# Mutating a nanobody against an Rrf2 family regulator

Target, an Rrf2 family transcriptional regulator from Candidatus Gottesmanbacteria: MKISKKEDFSLIFMSILAKEYSDKYIPLSYVAERANFSVLFLKHIASALLKKGLVESKEGIGGGYRLSRKPKSISISEILEAITSNRISVPCEKSSCHVKKKECACHSLWDNLSSKMSSYLKAISLAEFVNQ

Starting nanobody (VHH): QVQLQESGGGLVQAGGSLRLSCAASGYTLSGVASGWYRQAPGKEREFVAAIDKNGNILYADSVKGRFTISRDNAKNTVYLQMNSLKPEDTAVYYCAADSRTPSDELYWGQGTQVTVSS

Folding the sequences together gives this model.
């Protein structure tokens, strides 16, 4: 199991916005400097988060991005779902393992693990994540 | 001074391939992220692919598995190999690069037309 670069960048981006949470907008260059990311990558990530309503944007002087809701009200699961359609990838789902699901004991194990991970991520708020 | 010059666009049948090139002058690409956006008529410009200074690559979901971005630092050039082209890929393709300025602005090329006929 592996977190993608896109997921990693998204969590770091949202964490910086959470730490700077206010009525002010944070320019992407500020985030890029703090996270050692590129503005180009951040524009792509921000667009996805904007589409899902997790951030809001303002153009022009004093513009940038900010969280649309309090960090406490945003879950890690929401952030990851905004970035990818499949949050967690397990080997069995990728390997085209055969006859699906119902007849494979390994499949049952991986389904249970995937379900537990999803529940765990839904229970962690962005506020809790940033305070760790 | 800073110029990004795209080339390699054109007309191709569905299922075909094209390779776009973006050569930079007045600016060195190896220390920044660079990549590709596209804009279809009547639509907003959308992200396609990018590669950062460390070699990390991002793709839009719509092109993942079909397009490959690469960079040749010696030629100061970034490439986009586009395979299995679909009519939905028809757009003007723009090269973009980080400007390293606090303004969040990118450097942009003039664009190259890609048309995929059914």
């Amino acid at each position: 199991m592996k977190i993608s670069k896109k997921e990693d960048f998204s969590l770091i981006f949202m964490s910086i916005l959470a730490k700077e949470y206010s009525d002010k907008y944070i320019p992407l260059s500020y985030v890029a400097e703090r996270a050692n990311f590129s503005v180009l990558f951040l524009k792509h990530i921000a667009s996805a988060l904007l589409k899902k309503g997790l951030v809001e944007s303002k153009e022009g002087i004093g513009g940038g991005y900010r969280l649309s809701r309090k960090p406490k009200s945003i879950s890690i699961s929401e952030i990851l779902e905004a970035i990818t359609s499949n949050r967690i990838s397990v080997p069995c789902e990728k390997s085209s393992c055969h006859v699906k699901k119902k007849e494979c004991a390994c499949h049952s194990l991986w389904d249970n693990l995937s379900s537990k991970m999803s529940s765990y991520l839904k229970a962690i708020s962005l506020a809790e994540f940033v305070n760790q | 001074q800073v110029q990004l010059q795209e080339s390699g666009g054109g007309l191709v049948q569905a299922g075909g391939s094209l390779r776009l090139s973006c050569a930079a002058s007045g600016y060195t690409l190896s220390g920044v992220a660079s990549g590709w956006y596209r804009q279809a008529p009547g639509k907003e410009r959308e992200f396609v692919a990018a590669i950062d200074k460390n070699g990390n690559i991002l793709y839009a979901d719509s092109v993942k598995g079909r397009f490959t971005i690469s960079r040749d630092n010696a030629k100061n050039t970034v490439y986009l190999q586009m395979n299995s082209l679909k009519p939905e890929d028809t757009a003007v393709y723009y090269c973009a690069a980080d400007s390293r300025t606090p303004s969040d602005e990118l450097y942009w090329g003039q664009g190259t037309q890609v048309t995929v006929s059914s």

The site centres on target Leu40 and Phe41. Binder Ala33, Ala50 and Leu106 meet the leucine, while Ala50, Asp52, Asn56 and Leu58 of CDR2 surround the phenylalanine. In CDR3, Asp98 and Asp104 hydrogen-bond to the target backbone.

Numbering is sequential along each chain rather than by an antibody scheme, and all mutations are in the binder. Structures and binding outcomes alike are computer predictions, not measurements. Each design modifies the current lead, initially the starting nanobody.

## CDR3 and CDR1 along target Leu40 and Ser29

D98M/L106E scores far below the starting design. Binder Asp98 accepts hydrogen bonds from the backbone of target Val39 and Leu40, and binder Leu106 rests against target Leu40 and Lys43. The mutant cannot be placed reliably, plausibly because methionine cannot replace those bonds and glutamate brings charge to a hydrophobic contact.

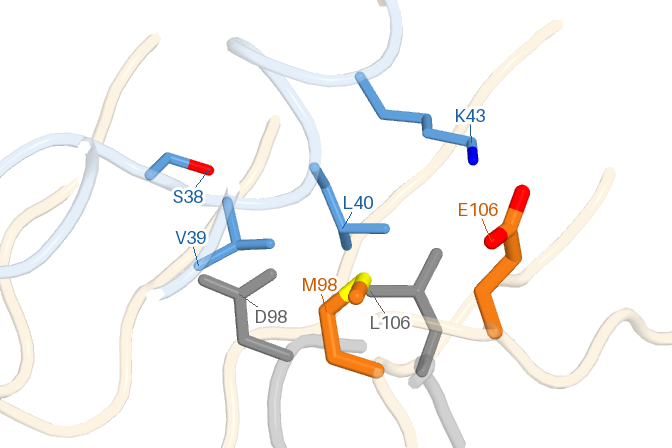
D98M/L106E near target Val39, Leu40 and Lys43, with old side chains gray, new ones orange and target residues blue. Throughout, dashed lines are the polar contacts of just the one model drawn; the discussion ignores those that don't recur across predictions.

A96M/T101V leaves the prediction essentially unchanged and is not kept. Binder Met96 reaches target Leu40, which alanine only grazes, while Val101 gives up threonine's faint contact with target Ser29. Binder Pro102 also loses its hydrogen bond to that serine, and Asp104 its packing there, so gains and losses may cancel.

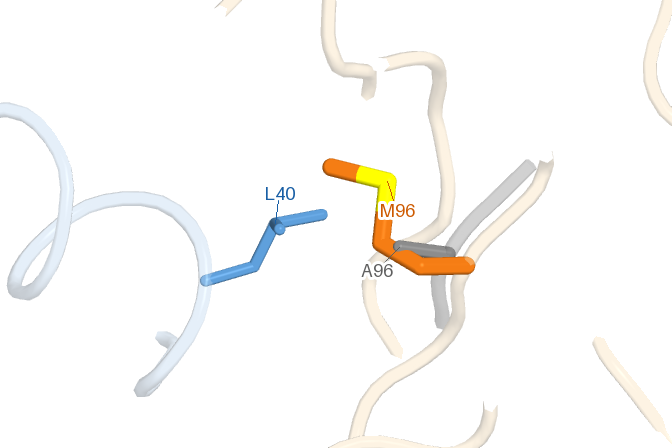
A96M beside target Leu40.

With A33T/D52A, the modelled interface deteriorates sharply. In the current lead, Ala33 of CDR1 touches target Leu40 and Asp52 of CDR2 lies against target Phe41. No dependable pose emerges for the mutant; the branched threonine may crowd the leucine, or alanine may leave the ring less covered.

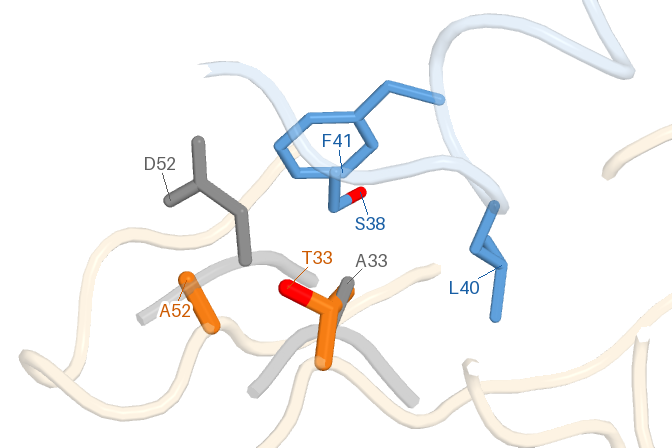
A33T/D52A with target Ser38, Leu40 and Phe41.

G35P/D104F is also expected to hurt badly. Binder Asp104 nestles against target Pro27, Leu28 and Ser29, bonding to the backbone of the latter two and to the serine hydroxyl. Phenylalanine cannot make these bonds, and proline may distort the strand at binder Gly35, which only skims target Leu40. Either could explain why the complex becomes uncertain.

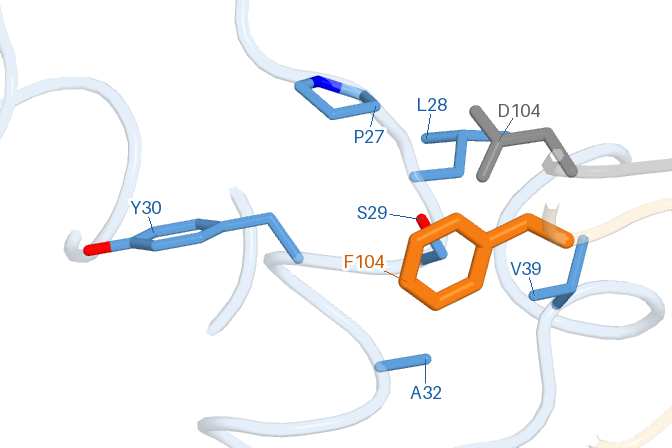
D104F, overlaid on the earlier design's pose, near target Pro27, Leu28 and Ser29.

## CDR2 and CDR3 around target Ser38 to Phe41

A50V/D52E is predicted to bind more tightly and becomes the current lead. Binder Val50 keeps alanine's contacts with target Leu40 and Phe41 while offering more hydrophobic surface. Glu52 trades aspartate's contact with target Phe41 for hydrogen bonds to the backbone and side chain of target Ser38, probably thanks to its extra methylene.

In the binder framework, Tyr37 gains bonds to the backbone of target Leu40 and His44, and binder Glu44 forms a salt bridge with target Lys51. These gains apparently outweigh binder Asn56 leaving target Phe41 and binder Asp104 losing part of its hold on target Ser29.

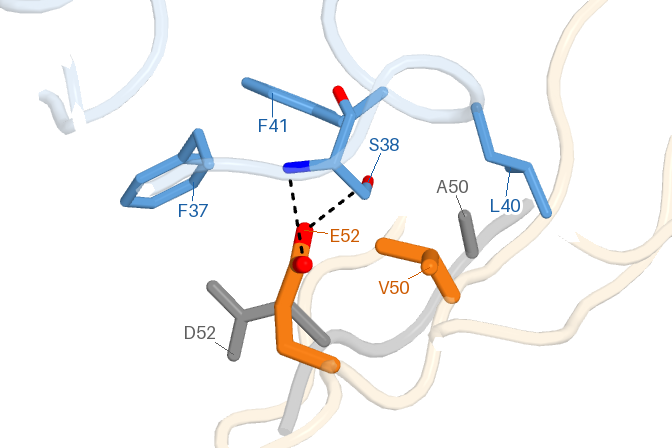
A50V/D52E with target Phe37, Ser38, Leu40 and Phe41.

The predicted effect of E52S/D98G is strongly negative. In the current lead, Glu52 and Asp98 hold the target backbone from Ser38 to Leu40. Serine is probably too short to stand in for glutamate, glycine has no side chain to offer, and the model finds no convincing binding mode.

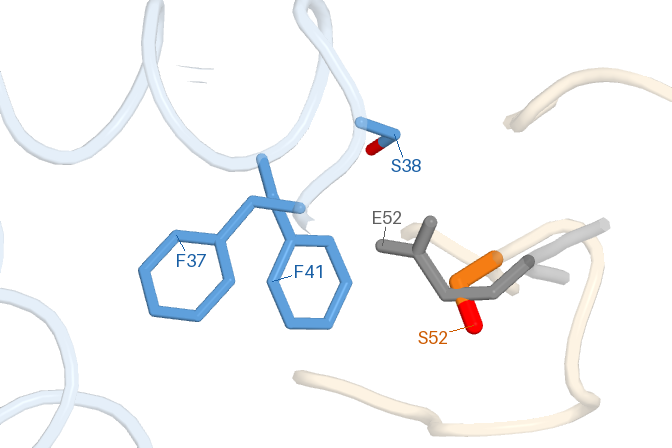
E52S beside target Phe37, Ser38 and Phe41.

V50T/E52Q scores far below the current lead, although both mutations roughly preserve shape. Threonine puts a hydroxyl where valine meets target Leu40 and Phe41, and glutamine replaces the carboxylate bonded to target Ser38 with a neutral amide. The resulting pose is unreliable, suggesting that shape alone is insufficient at one or both positions.

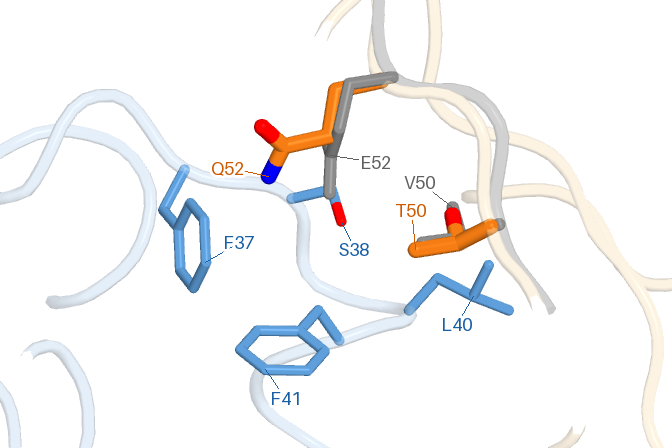
V50T/E52Q near target Ser38, Leu40 and Phe41.

A96Y/D98H is predicted to bind much more weakly. Binder Ala96 now sits against target Leu40, where a rigid tyrosine ring may not fit. Histidine is also a poor mimic of the aspartate that bonds to the backbone of target Val39 and Leu40. With no trustworthy pose, both explanations remain inferences.

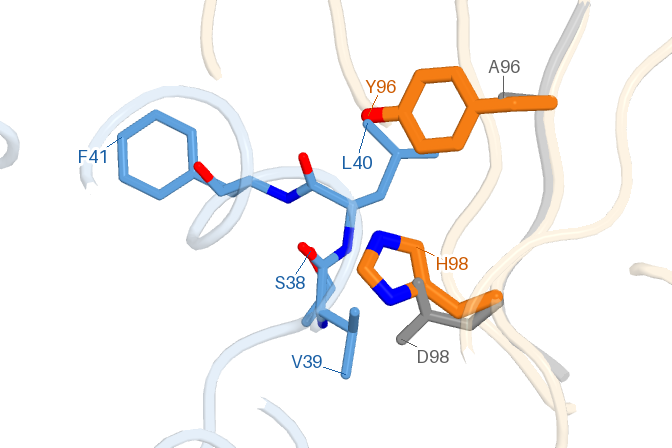
A96Y/D98H, superimposed on the earlier design's pose, with target Ser38 through Phe41.

## The CDR2 flank and the CDR3 tip

With I57Q/P102N the modelled interface improves, and both mutations are carried forward. Neither isoleucine nor glutamine at binder position 57 makes lasting contact with the target. Asn102 only brushes target Ser29, giving up the bond made by proline's backbone, while binder Leu106 picks up contact with target Lys43. These contacts do not clearly explain the gain.

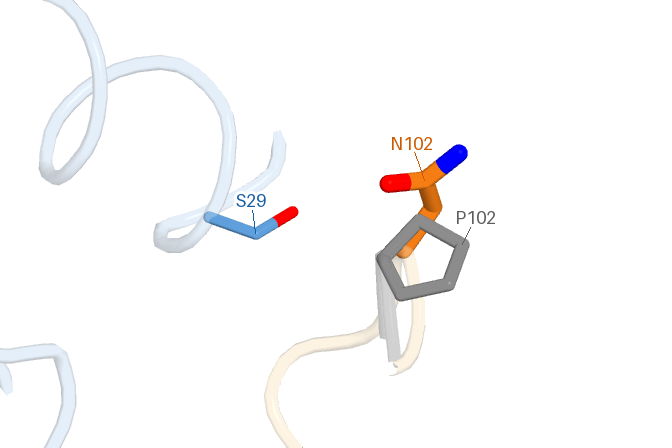
P102N beside target Ser29.

E52M/L58F is expected to hurt. Binder Met52 still touches target Ser38 but lacks glutamate's hydrogen bonds there and its contact with target Phe37. Binder Phe58 keeps leucine's partners, target Lys5 and Phe41, and adds target Phe9. The extra aromatic contact seems not to repay what is lost.

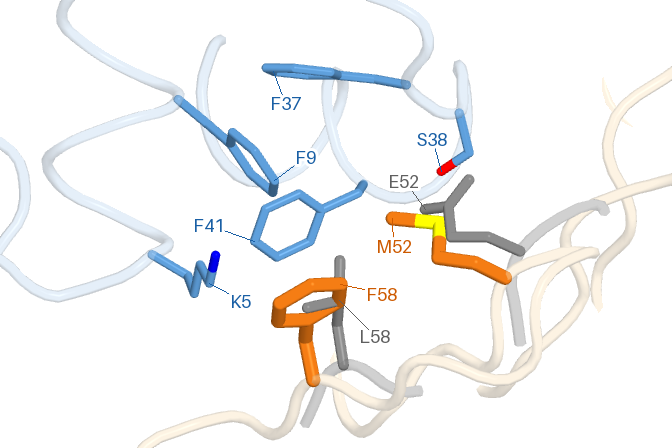
E52M/L58F among target Lys5, Phe9, Phe37, Ser38 and Phe41.

T28D/L58V/S99N/S103K scores above the current lead and replaces it. Binder Val58 retains contact with target Lys5 and Phe41 and adds target Phe37, suggesting that a compact hydrophobic residue suits this aromatic patch. Binder positions 28 and 99 stay out of the interface, and Lys103 only grazes target Ser29, as serine does, along with target Val39.

Elsewhere, binder Trp108 settles against target Lys43, while binder Asp104 releases target Pro27 and Leu28. No single mutation can be credited with the improvement.

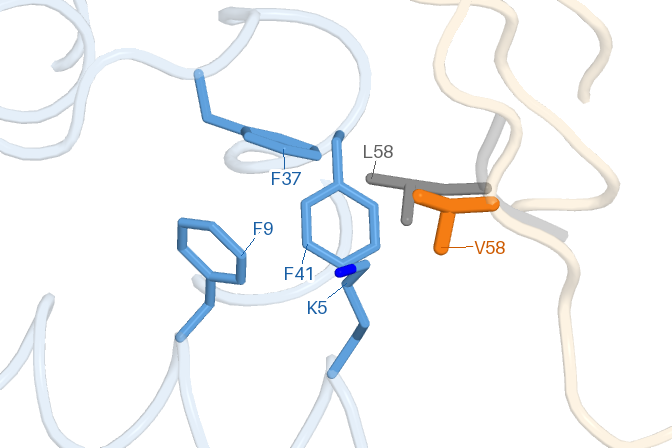
L58V with target Lys5, Phe9, Phe37 and Phe41.

## The central patch from target Phe37 to Leu40

A96Y/K103T has a large negative predicted effect. Binder Lys103 makes only glancing contact with target Ser29 and Val39, whereas binder Ala96 directly abuts target Leu40. This is the second Tyr96 design without a credible pose, which points toward crowding by the ring, although neither design isolates it.

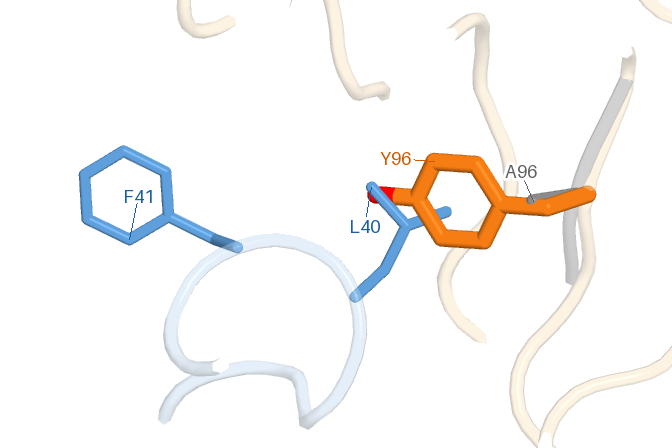
A96Y, overlaid on the earlier design's pose, beside target Leu40 and Phe41.

The modelled interface deteriorates greatly with E52F/L106V. Binder Phe52 lies against target Lys5, Ser38 and Phe41 but forfeits glutamate's hydrogen bonds. Val106 keeps leucine's contacts with target Val39 and Leu40 and adds target Lys43, and binder Asp98 gains a bond to target Ser38. However, binder Phe47 and Val50 lose target Leu40, and binder Val58 loses target Phe37, suggesting that the central packing is disturbed.

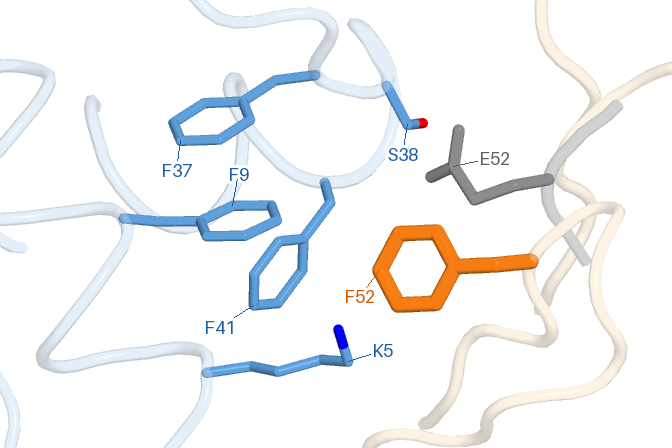
E52F among target Lys5, Phe37, Ser38 and Phe41.

E52D/K103L is predicted to bind far more weakly. Aspartate keeps the charge at binder position 52 but no longer bonds to target Ser38 and scarcely reaches target Phe37, which binder Val58 also loses. Leu103 makes firmer contact with target Ser29 than lysine does, without rescuing the design. Side-chain length at position 52 therefore appears to matter.

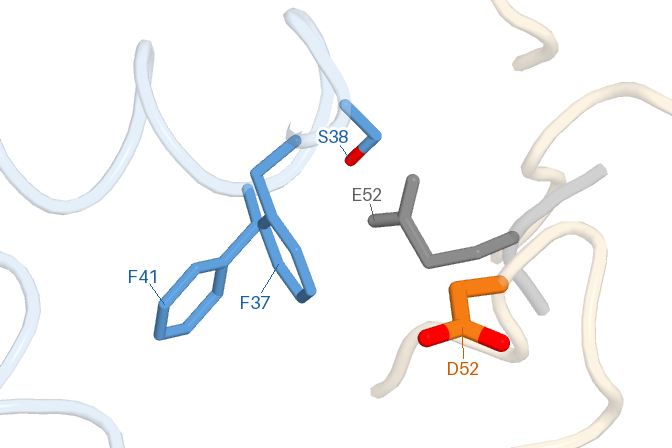
E52D near target Phe37, Ser38 and Phe41.

G35L/E52S scores far below the current lead. The mutant has no well-defined position on the target. Serine again removes the carboxylate that engages target Ser38, and leucine adds bulk where binder Gly35 may be leaving room for target Leu40.

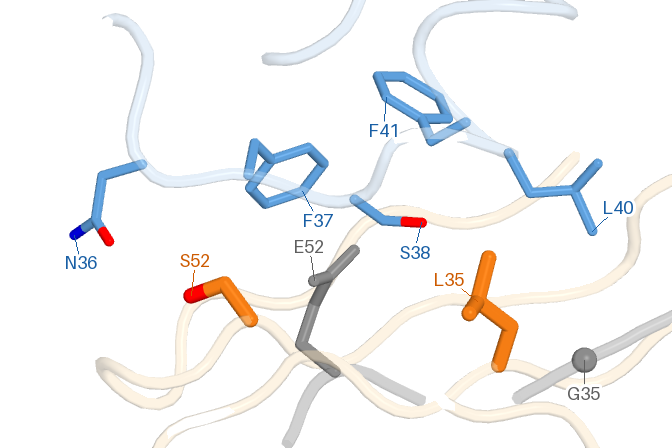
G35L/E52S with target Phe37, Ser38, Leu40 and Phe41.

## The interface as a whole

The best design carries T28D/A50V/D52E/I57Q/L58V/S99N/P102N/S103K. It scores far above the starting nanobody, and its interface is predicted with confidence.

Final sequence: QVQLQESGGGLVQAGGSLRLSCAASGYDLSGVASGWYRQAPGKEREFVAVIEKNGNQVYADSVKGRFTISRDNAKNTVYLQMNSLKPEDTAVYYCAADNRTNKDELYWGQGTQVTVSS

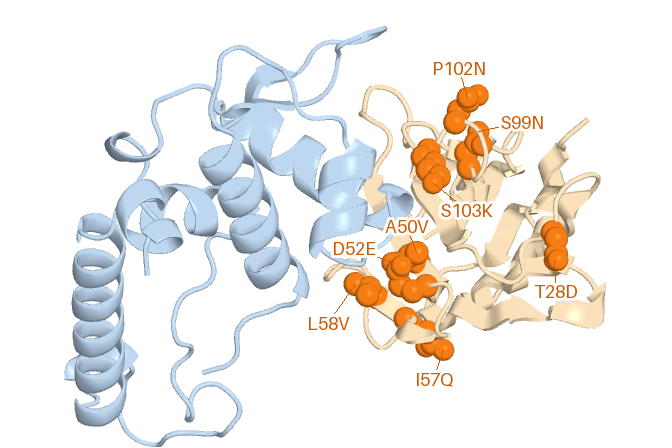
The final complex, with the target pale blue, the binder pale orange and side chains that differ from the start as orange spheres.

The predictions favor a binder that surrounds target Leu40 and Phe41 with hydrophobic side chains and offers carboxylates to the nearby backbone. Binder Glu52 engages target Ser38, binder Asp98 holds target Val39 and Leu40, and binder Asp104 bonds to target Ser29. Every design replacing one of these acids scores lower, though always alongside another mutation. The evidence is broadest at position 52, where both glutamate's reach and its charge appear useful.

For the hydrophobic centre, the models favor compact valines at binder positions 50 and 58, supported by Phe47 and Leu106. The binder framework adds backbone hydrogen bonds through Tyr37, a salt bridge from Glu44 to target Lys51, and Trp108 against target Lys43. Peripheral binder positions 28, 57, 99, 102 and 103 accept polar residues.

The predictions argue against shortening or neutralizing the acidic anchors, even in exchange for more hydrophobic contact. More tentatively, they disfavor tyrosine at binder position 96, proline or leucine at 35, and threonine at 33 or 50, where bulk, strain or polarity may spoil the fit around target Leu40.